# Substitutions in a minibinder directed at an ASCH domain-containing protein

The target is an ASCH domain-containing protein, or one domain of it: MNSINKFWIDFCQKHHISPNALEGAYAYGANSQDADILSDLINRKIITATTSVYDHNEDVPTVGMYSIVLNGKNEPVCVIQNKTVEIMPFKNVSAEHAYLEGEGDRSYEYWYKVHKKFFTWECKEAGKDFTEDTEVVCETFIKVD

The starting design is a minibinder of 79 residues: MEDRLAKFVFVANPGDEDDWVFLEVTVPGVMLNPKMARRIKAAVDAVLPEIDLDADEQEKEVRIRGLKRPTTVTIRPLR

Computed backbone of the complex, before any changes:
């Protein structure tokens, strides 16, 4: 069960990184199957970006911090490092950023459709409207070899 | 059935630069994404002085942003 601790310490020693530079270790997605799929895609450098709705009452991710990506069994798969963080209206998200998220056919049209649907639902659950002008946080990251 | 228990690990530094502890936090009934993970970390950080770092595990009631009710989380220091 201490496999995450050992993984991180070994990584830090190899790369000369302070152990305090870890944001956390977590499995992405809604369930274990998602976590298996997403960890594989991140590990293969197919997914290198993400977008979330900006909340003015929350801190944004810090550039240069590391995260451990876990699979559906909560086993470490790889380490990523945050490279850029930008806040912009949803309508301003670029096709390049959409391509980096690695979803579907990587087109802007697919990305837009999926994210508009998800963010509209997410904001509605929070009692808020999602519009083209709603600010989002665009993050890019790299897998650290 | 889907997994309903999210597990998070983050670093706690209780005083000395060389004396840090990994905290494994288990949260029931949440859908895990990067935003929720950051909210859980913030909720645990807010109660960090009250956490017994020598215990094998303990429960804490915390308020996690985006959830309507306080949530009981399990915290286990890793060594």
């Amino acid at each position: 069960m201490n496999s995450i601790n050992k993984f991180w310490i070994d990584f830090c020693q190899k790369h000369h990184i302070s152990p305090n530079a870890l944001e956390g270790a977590y499995a992405y997605g809604a369930n274990s199957q998602d976590a298996d799929i997403l960890s594989d895609l991140i590990n293969r450098k197919i997914i290198t970006a993400t977008t979330s709705v900006y909340d003015h009452n929350e801190d944004v991710p810090t550039v240069g911090m590391y995260s451990i990506v876990l699979n559906g069994k909560n086993e470490p798969v790889c380490v990523i490092q945050n490279k850029t963080v930008e806040i912009m209206p949803f309508k301003n998200v670029s096709a390049e950023h959409a391509y980096l998220e690695g979803e579907g056919d990587r087109s802007y049209e697919y990305w837009y459709k999926v994210h508009k649907k998800f963010f509209t639902w997410e904001c509605k659950e929070a009692g808020k409207d999602f519009t083209e002008d709603t600010e989002v946080v665009c993050e890019t990251f790299i897998k650290v070899d | 059935m889907e997994d309903r228990l999210a597990k998070f690990v983050f670093v706690a530094n209780p005083g000395d630069e060389d004396d840090w502890v990994f905290l494994e936090v288990t949260v029931p009934g949440v859908m895990l994404n990067p935003k929720m993970a950051r909210r859980i970390k913030a909720a645990v950080d807010a109660v960090l002085p009250e956490i017994d770092l020598d215990a094998d595990e303990q429960e804490k009631e915390v308020r996690i942003r985006g959830l309507k009710r306080p949530t009981t989380v399990t915290i286990r220091p890793l060594r």

The site centres on the target strand bearing Ala25 and Tyr26 and the loop that follows it. The binder's first strand pairs with this strand, while its second lies against the target helix carrying Asn5, Trp8 and Ile9. The binder's first helix faces an acidic region formed by target Asp55, Glu58 and Glu139.

All structures and changes in binding described here are computed, not measured. Each candidate makes substitutions in the best binder so far, called the parent.

## 1. Positions 2, 38 and 39

This candidate has threonine in place of Glu2, leucine in place of Arg38 and lysine in place of Arg39. Glu2 has no stable contact, Arg38 meets target Pro61 and Glu139, and Arg39 forms salt bridges with target Asp55 and Glu58. Where these substitutions are made, predicted affinity slips, and the parent stays. No reliable complex emerges. Losing the charge at 38 may contribute, but its effect is not isolated.

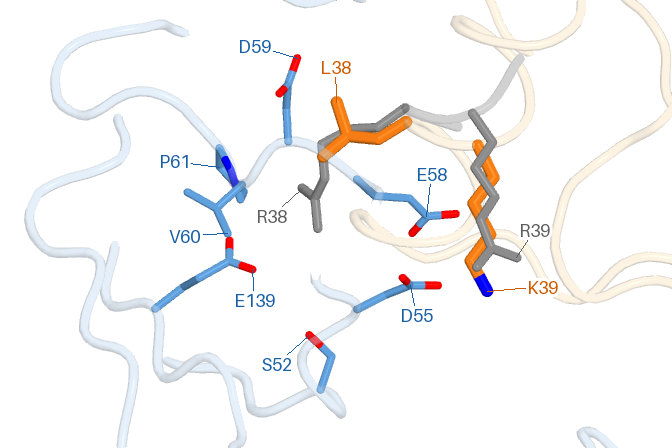
Leucine in place of Arg38 and lysine in place of Arg39 near target Asp55, Glu58 and Glu139, with old side chains gray, new ones orange and target residues blue. Throughout, dashed lines are the polar contacts of just the one model drawn; the text goes by what most predictions agree on, which may be fewer bonds.

## 2. Positions 37, 38 and 79

Here arginine stands in place of Ala37, methionine in place of Arg38 and glutamate in place of Arg79. Ala37 rests on target Tyr26, Arg38 pairs with target Glu139, and Arg79 grazes target Asn2 and Asn5. Introduced together, the substitutions are a predicted setback for binding and are dropped. The binder's placement becomes uncertain. Crowding at 37 and the lost charge at 38 are both plausible causes.

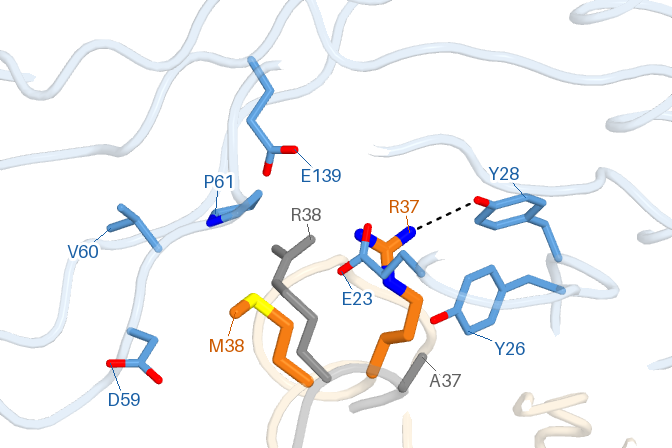
Arginine in place of Ala37 and methionine in place of Arg38, with target Tyr26, Pro61 and Glu139.

## 3. Positions 7, 32 and 76

The substitutions are glycine in place of Lys7, glutamate in place of Leu32 and lysine in place of Arg76. Lys7 brushes target Ala25 and Asn74, and Arg76 has no regular partner. Leu32 lies against target Ala27 and shares a backbone hydrogen bond with target Gly29. Set against the parent, the candidate's computed affinity comes out far behind. It yields no dependable structure, and this result alone cannot separate the three changes.

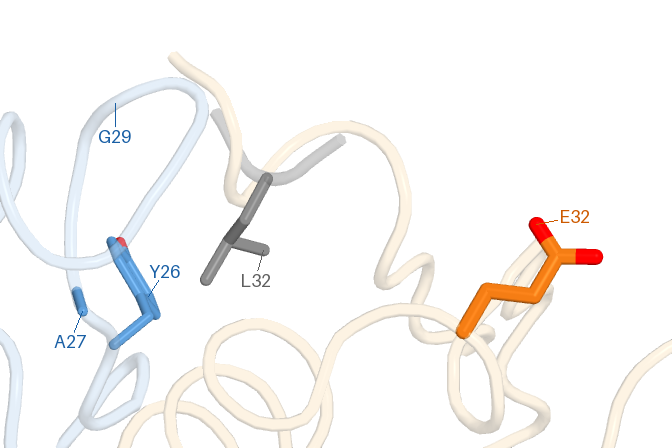
Glutamate in place of Leu32, superimposed on the parent's pose, with target Tyr26, Ala27 and Gly29.

## 4. Position 60

Valine in place of Lys60 alters a third-strand residue with no lasting target contact. It is predicted to be neutral for binding, and the parent is retained. Valine also finds no partner, which probably explains the tolerance. Elsewhere, binder Phe22 gains contact with target Leu22, and binder Leu78 with target Asn2, without evident benefit.

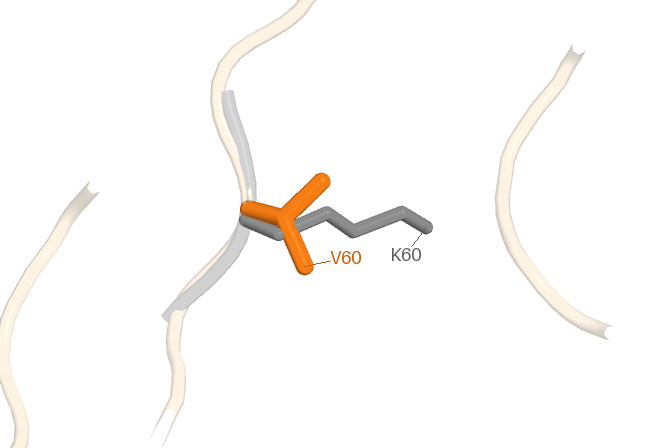
Valine in place of Lys60, with the parent superimposed on the new pose and no target residue nearby.

## 5. Position 39

Glutamine in place of Arg39 removes the helix charge that pairs with target Asp55 and Glu58. Where this substitution is made, modelled affinity falls steeply, and the parent stands. The binder cannot be placed with confidence. Glutamine can form hydrogen bonds but not salt bridges, which suggests that this acidic loop needs a positive partner.

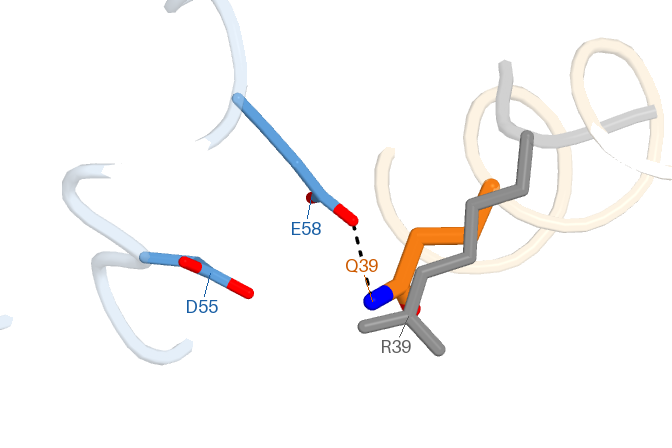
Glutamine in place of Arg39, beside target Asp55 and Glu58.

## 6. Position 39

Proline in place of Arg39 changes the same partner of target Asp55 and Glu58. Introduced into the parent, it is a large predicted setback and is discarded. No trustworthy pose results. Proline may distort the helix, since it lacks a backbone amide hydrogen, but the missing charge would account for both this result and that of glutamine.

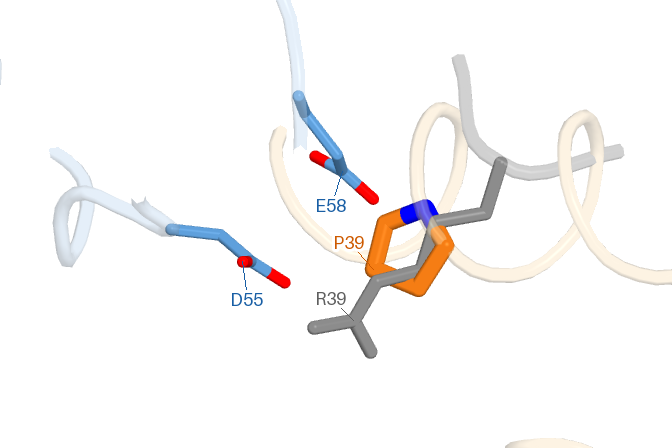
Proline in place of Arg39, beside target Asp55 and Glu58.

## 7. Position 32

Glutamate in place of Leu32 now appears alone, in the binder loop that touches target Ala27 and Gly29. Its expected affinity comes out far behind the parent's, again without a settled pose. This substitution could therefore explain the third candidate's result by itself. A carboxylate is costly to withdraw from water and probably suits this nonpolar contact poorly.

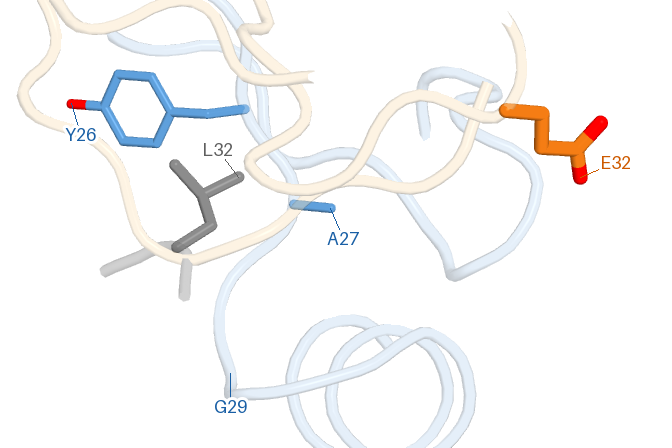
Glutamate in place of Leu32, overlaid on the parent's pose near target Tyr26, Ala27 and Gly29.

## 8. Positions 3, 32 and 65

This candidate has histidine in place of both Asp3 and Leu32, and tyrosine in place of Arg65. Asp3 has no consistent contact, Leu32 adjoins target Ala27 and Gly29, and Arg65 lies along target Asn57 and pairs with target Glu58. The combination is predicted to be strongly unfavorable and is not kept. Its binding geometry is unresolved. A polar residue at 32 is again a suspect, though Arg65's charge is also gone.

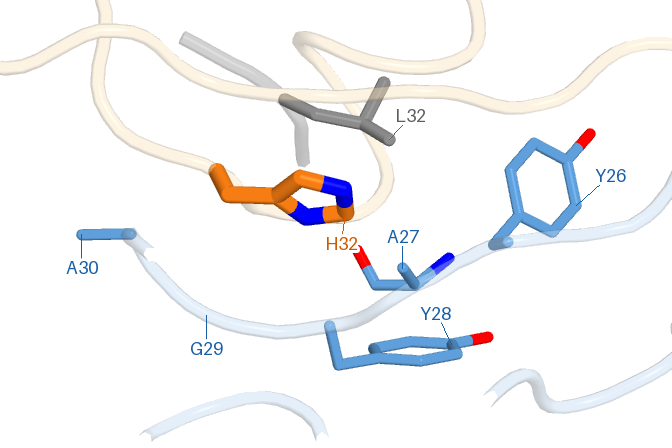
Histidine in place of Leu32, with target residues Tyr26 through Ala30.

## 9. Position 32

Methionine in place of Leu32 again changes the residue facing target Ala27 and Gly29. Where it is made, predicted affinity climbs sharply, and this candidate becomes the parent. Met32 keeps the backbone bond to target Gly29 and now lies against target Tyr26. Binder Phe8 also gains contact with target Gly24, and binder Leu78 with target Asn5. Unlike glutamate or histidine, methionine is nonpolar, and its flexible, unbranched chain apparently reaches the aromatic residue better than leucine does.

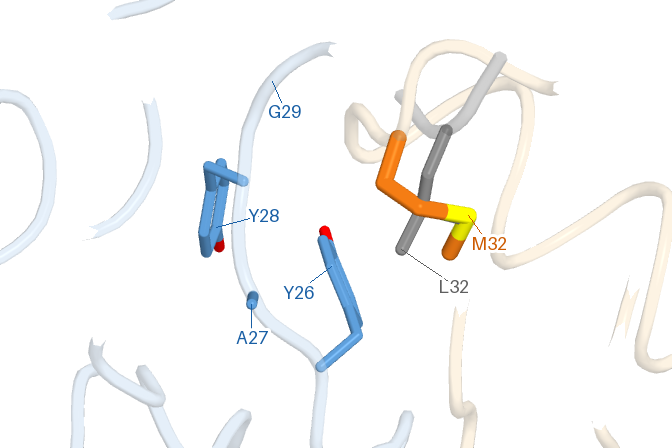
Methionine in place of Leu32, with target residues Tyr26 through Gly29.

## 10. Position 53

Proline in place of Leu53 alters a loop residue without a stable target contact. Introduced into the new parent, it is a computed setback for binding and is left behind. Proline has no partner either. Binder Met32 adds contacts with target Ala27 and Tyr28, but binder Val9 loses target Ile4 and its backbone bond to target Ala25, and binder Val11 loses target Leu22. A stiffer loop may indirectly displace the first strand.

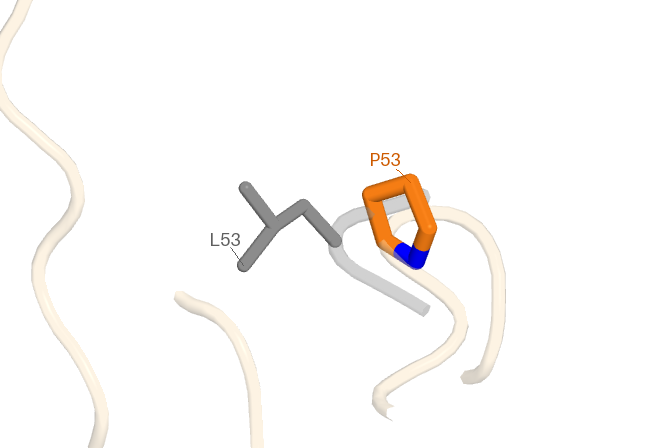
Proline in place of Leu53, with no target residue close enough to show.

## 11. Position 2

Alanine in place of Glu2 removes a charge near the amino terminus that has no persistent target partner. The candidate's predicted affinity comes out far behind that of the parent, which stays. Ala2 likewise makes no steady contact, and a backbone hydrogen bond between binder Glu17 and target Asn20 disappears. The contacts do not explain so large an effect.

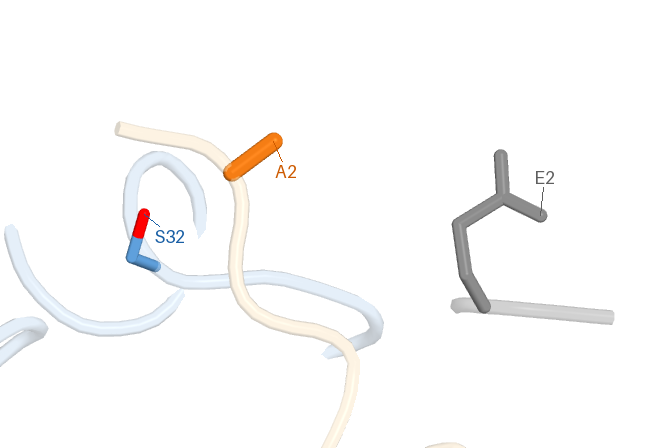
Alanine in place of Glu2 near target Ser32, with the parent overlaid on the new pose.

## 12. Positions 2, 11 and 65

Alanine in place of Glu2 returns, with isoleucine in place of Val11 and alanine in place of Arg65. Glu2 lacks a partner, Val11 touches target Leu22, and Arg65 now contacts target Asn57 and forms salt bridges with target Asp55 and Glu58. The set is predicted to be favorable for binding, and all three substitutions pass into the parent.

Ile11 stays on target Leu22, while Ala2 only grazes target Ala30 and Ala65 target Glu58. Binder Arg4 newly settles against target Ala27 and hydrogen bonds to the backbone of target Ala27 and Gly29, although binder Trp20 loses target Ile9. The gain may reflect Arg4's engagement or isoleucine's extra bulk. No single substitution can be credited, and the effect of Ala2 appears to depend on context.

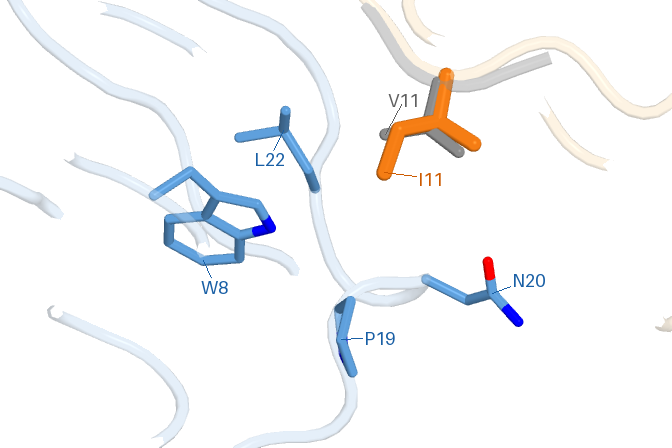
Isoleucine in place of Val11, with target Trp8, Pro19, Asn20 and Leu22.

## 13. Position 17

Proline in place of Glu17 changes a loop residue with no steady target contact in this parent. Where it is made, expected affinity drops sharply, so it is not adopted. Pro17 gains no contact, and binder Lys35 loses its salt bridge to target Asp55. Proline may strain the loop, but the contacts leave the cause unclear.

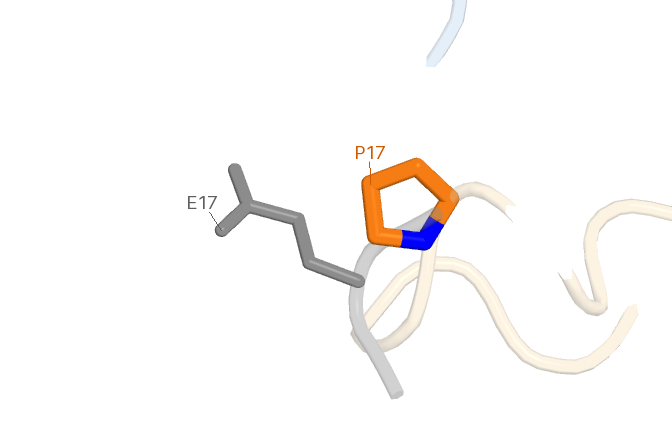
Proline in place of Glu17, with the parent superimposed on the new pose and no target residue in range.

## 14. Positions 22, 41 and 76

Tyrosine stands in place of Phe22, arginine in place of Lys41 and methionine in place of Arg76. Phe22 nestles against target Asn5, Trp8 and Ile9, Lys41 skims target Glu23, and Arg76 has no regular contact. Introduced together, they are a major predicted setback, and the parent remains.

Arg41 gains a salt bridge with target Glu23 and a hydrogen bond to its backbone, and Met76 stays unengaged. However, Tyr22 retains only target Asn5, and binder Lys35 and Arg39 lose their salt bridges to target Asp55. The added hydroxyl may fit the hydrophobic patch badly, though it is not tested alone.

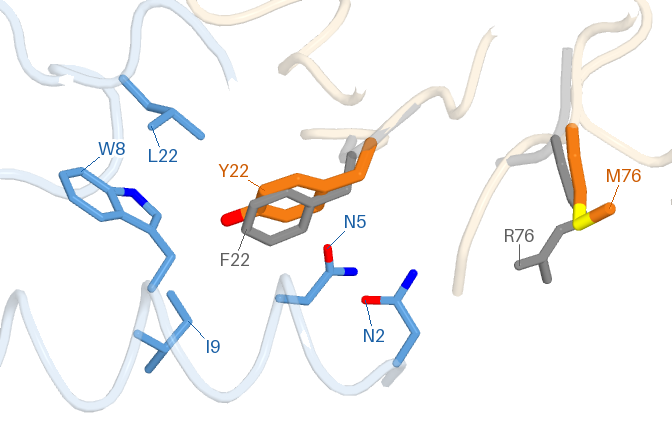
Tyrosine in place of Phe22 and methionine in place of Arg76, with target Asn5, Trp8 and Ile9.

## 15. Position 79

Asparagine in place of Arg79 changes the terminal residue, which makes a backbone hydrogen bond to target Asn5. Set against the parent, its modelled affinity comes out about even, and arginine is kept. Asn79 makes the same bond, so the side chain probably matters little to this contact.

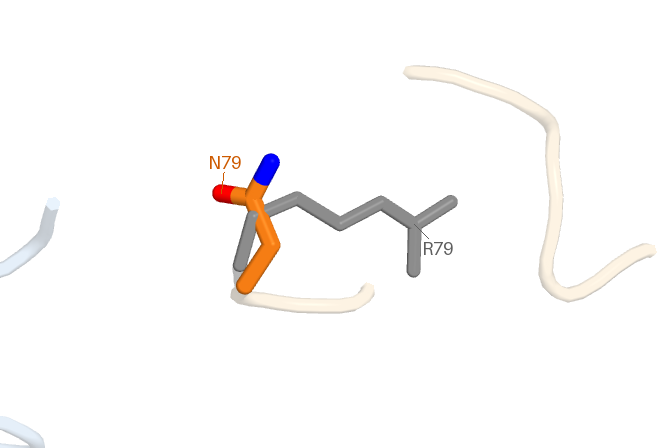
Asparagine in place of Arg79, with no target residue near enough to draw.

## 16. Position 31

Alanine in place of Met31 shortens a loop side chain that touches target Gly29, Ala30 and Phe118. It is computed to be neutral for binding, and the parent is unchanged. Ala31 keeps only target Ala30, and binder Met32 loses target Tyr28. The lost contacts seem to contribute little.

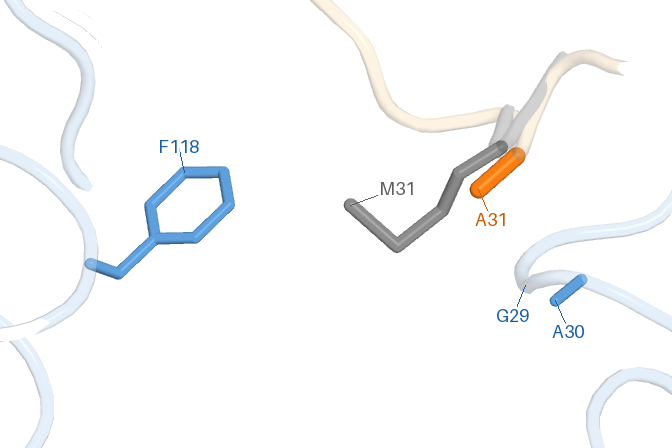
Alanine in place of Met31, with target Gly29, Ala30 and Phe118.

## 17. Positions 22, 35 and 38

This candidate has tyrosine in place of Phe22, arginine in place of Lys35 and tryptophan in place of Arg38. Phe22 meets target Asn5, Trp8 and Ile9; Lys35 engages target Ser52, Val53 and Asp55; and Arg38 contacts target Pro61 and Glu139. Where all three are made, predicted affinity falls heavily, and the parent stands. No credible complex is obtained. Bulky, uncharged tryptophan cannot reproduce arginine's salt bridge, but either accompanying change could also be responsible.

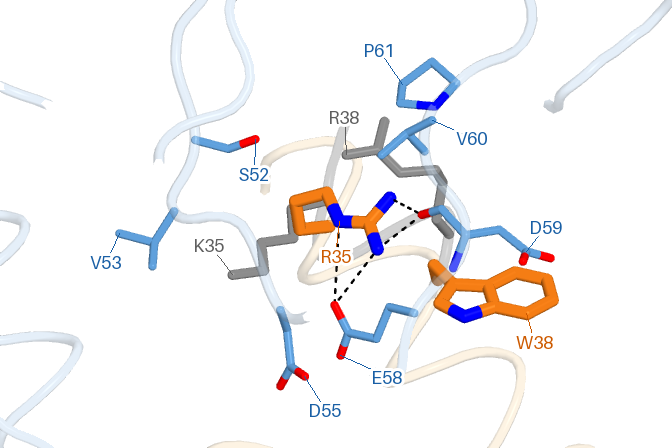
Arginine in place of Lys35 and tryptophan in place of Arg38, with target Ser52, Val53, Asp55 and Pro61.

## 18. Positions 7, 20 and 31

Leucine in place of Lys7 accompanies glutamate in place of Trp20 and alanine in place of Met31. Lys7 touches target Asn74, Trp20 covers target Pro19 and Asn20, and Met31 meets target Gly29, Ala30 and Phe118. The combination is predicted to be highly unfavorable and is set aside.

Leu7 only brushes target Ala25 and Tyr26, Glu20 has no stable contact, and Ala31 keeps target Ala30. Binder Arg4 releases target Ala27 and Gly29. New contacts from binder Phe22 to target Leu22 and from binder Arg79 to the backbone of target Asn2 do not compensate. Since Ala31 alone is neutral, the cause probably lies at 7 or 20.

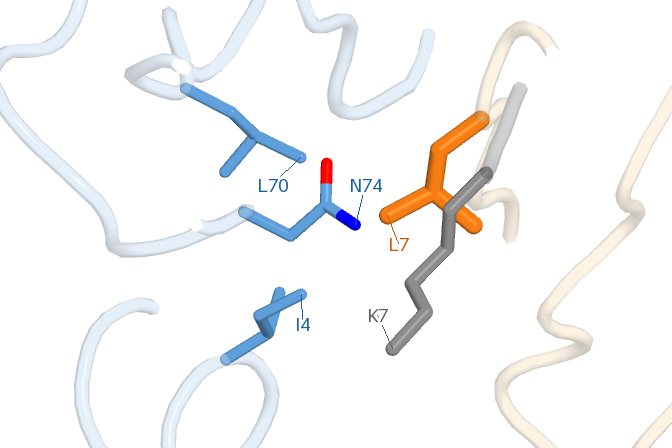
Leucine in place of Lys7, with target Ile4, Leu70 and Asn74.

## The final design and what the target favors

The best design is candidate 12, which is predicted to bind far better than the start. It carries methionine in place of Leu32, isoleucine in place of Val11, and alanine in place of both Glu2 and Arg65.

Its sequence is: MADRLAKFVFIANPGDEDDWVFLEVTVPGVMMNPKMARRIKAAVDAVLPEIDLDADEQEKEVRIAGLKRPTTVTIRPLR

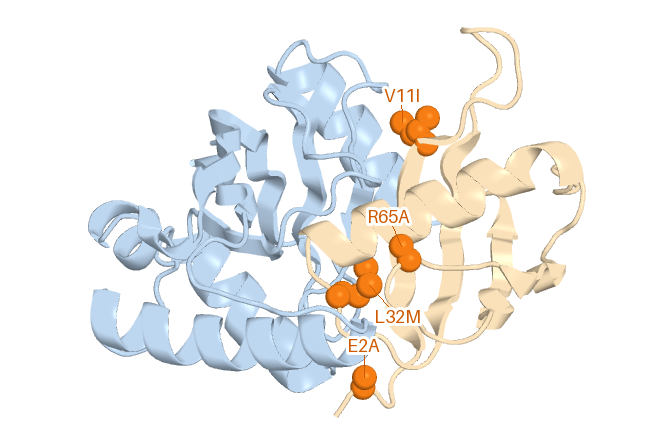
The final complex, with the target pale blue, the binder pale orange and side chains that differ from the start as orange spheres.

The predictions most clearly favor a flexible, nonpolar side chain at binder position 32, against target Tyr26, and a positive charge at 39, facing target Asp55 and Glu58. They also support keeping the first strand in place, with binder Phe8 on target Gly24 and Tyr26, binder Val9 paired with target Ala25, and binder Ile11 on target Leu22.

With less certainty, because the evidence comes from combined substitutions, they favor binder Lys35 and Arg38 at the acidic region, a small residue at 37, binder Trp20 and Phe22 on the target's hydrophobic surface, and binder Arg4 reaching the target backbone. Binder positions 31, 60 and 79 tolerate the replacements tried.

The predictions argue against polar or charged residues at 32, neutralizing 39, and proline at 17, 39 or 53. Positions 2, 17 and 53 show that a binder residue without steady target contacts is not necessarily free to change.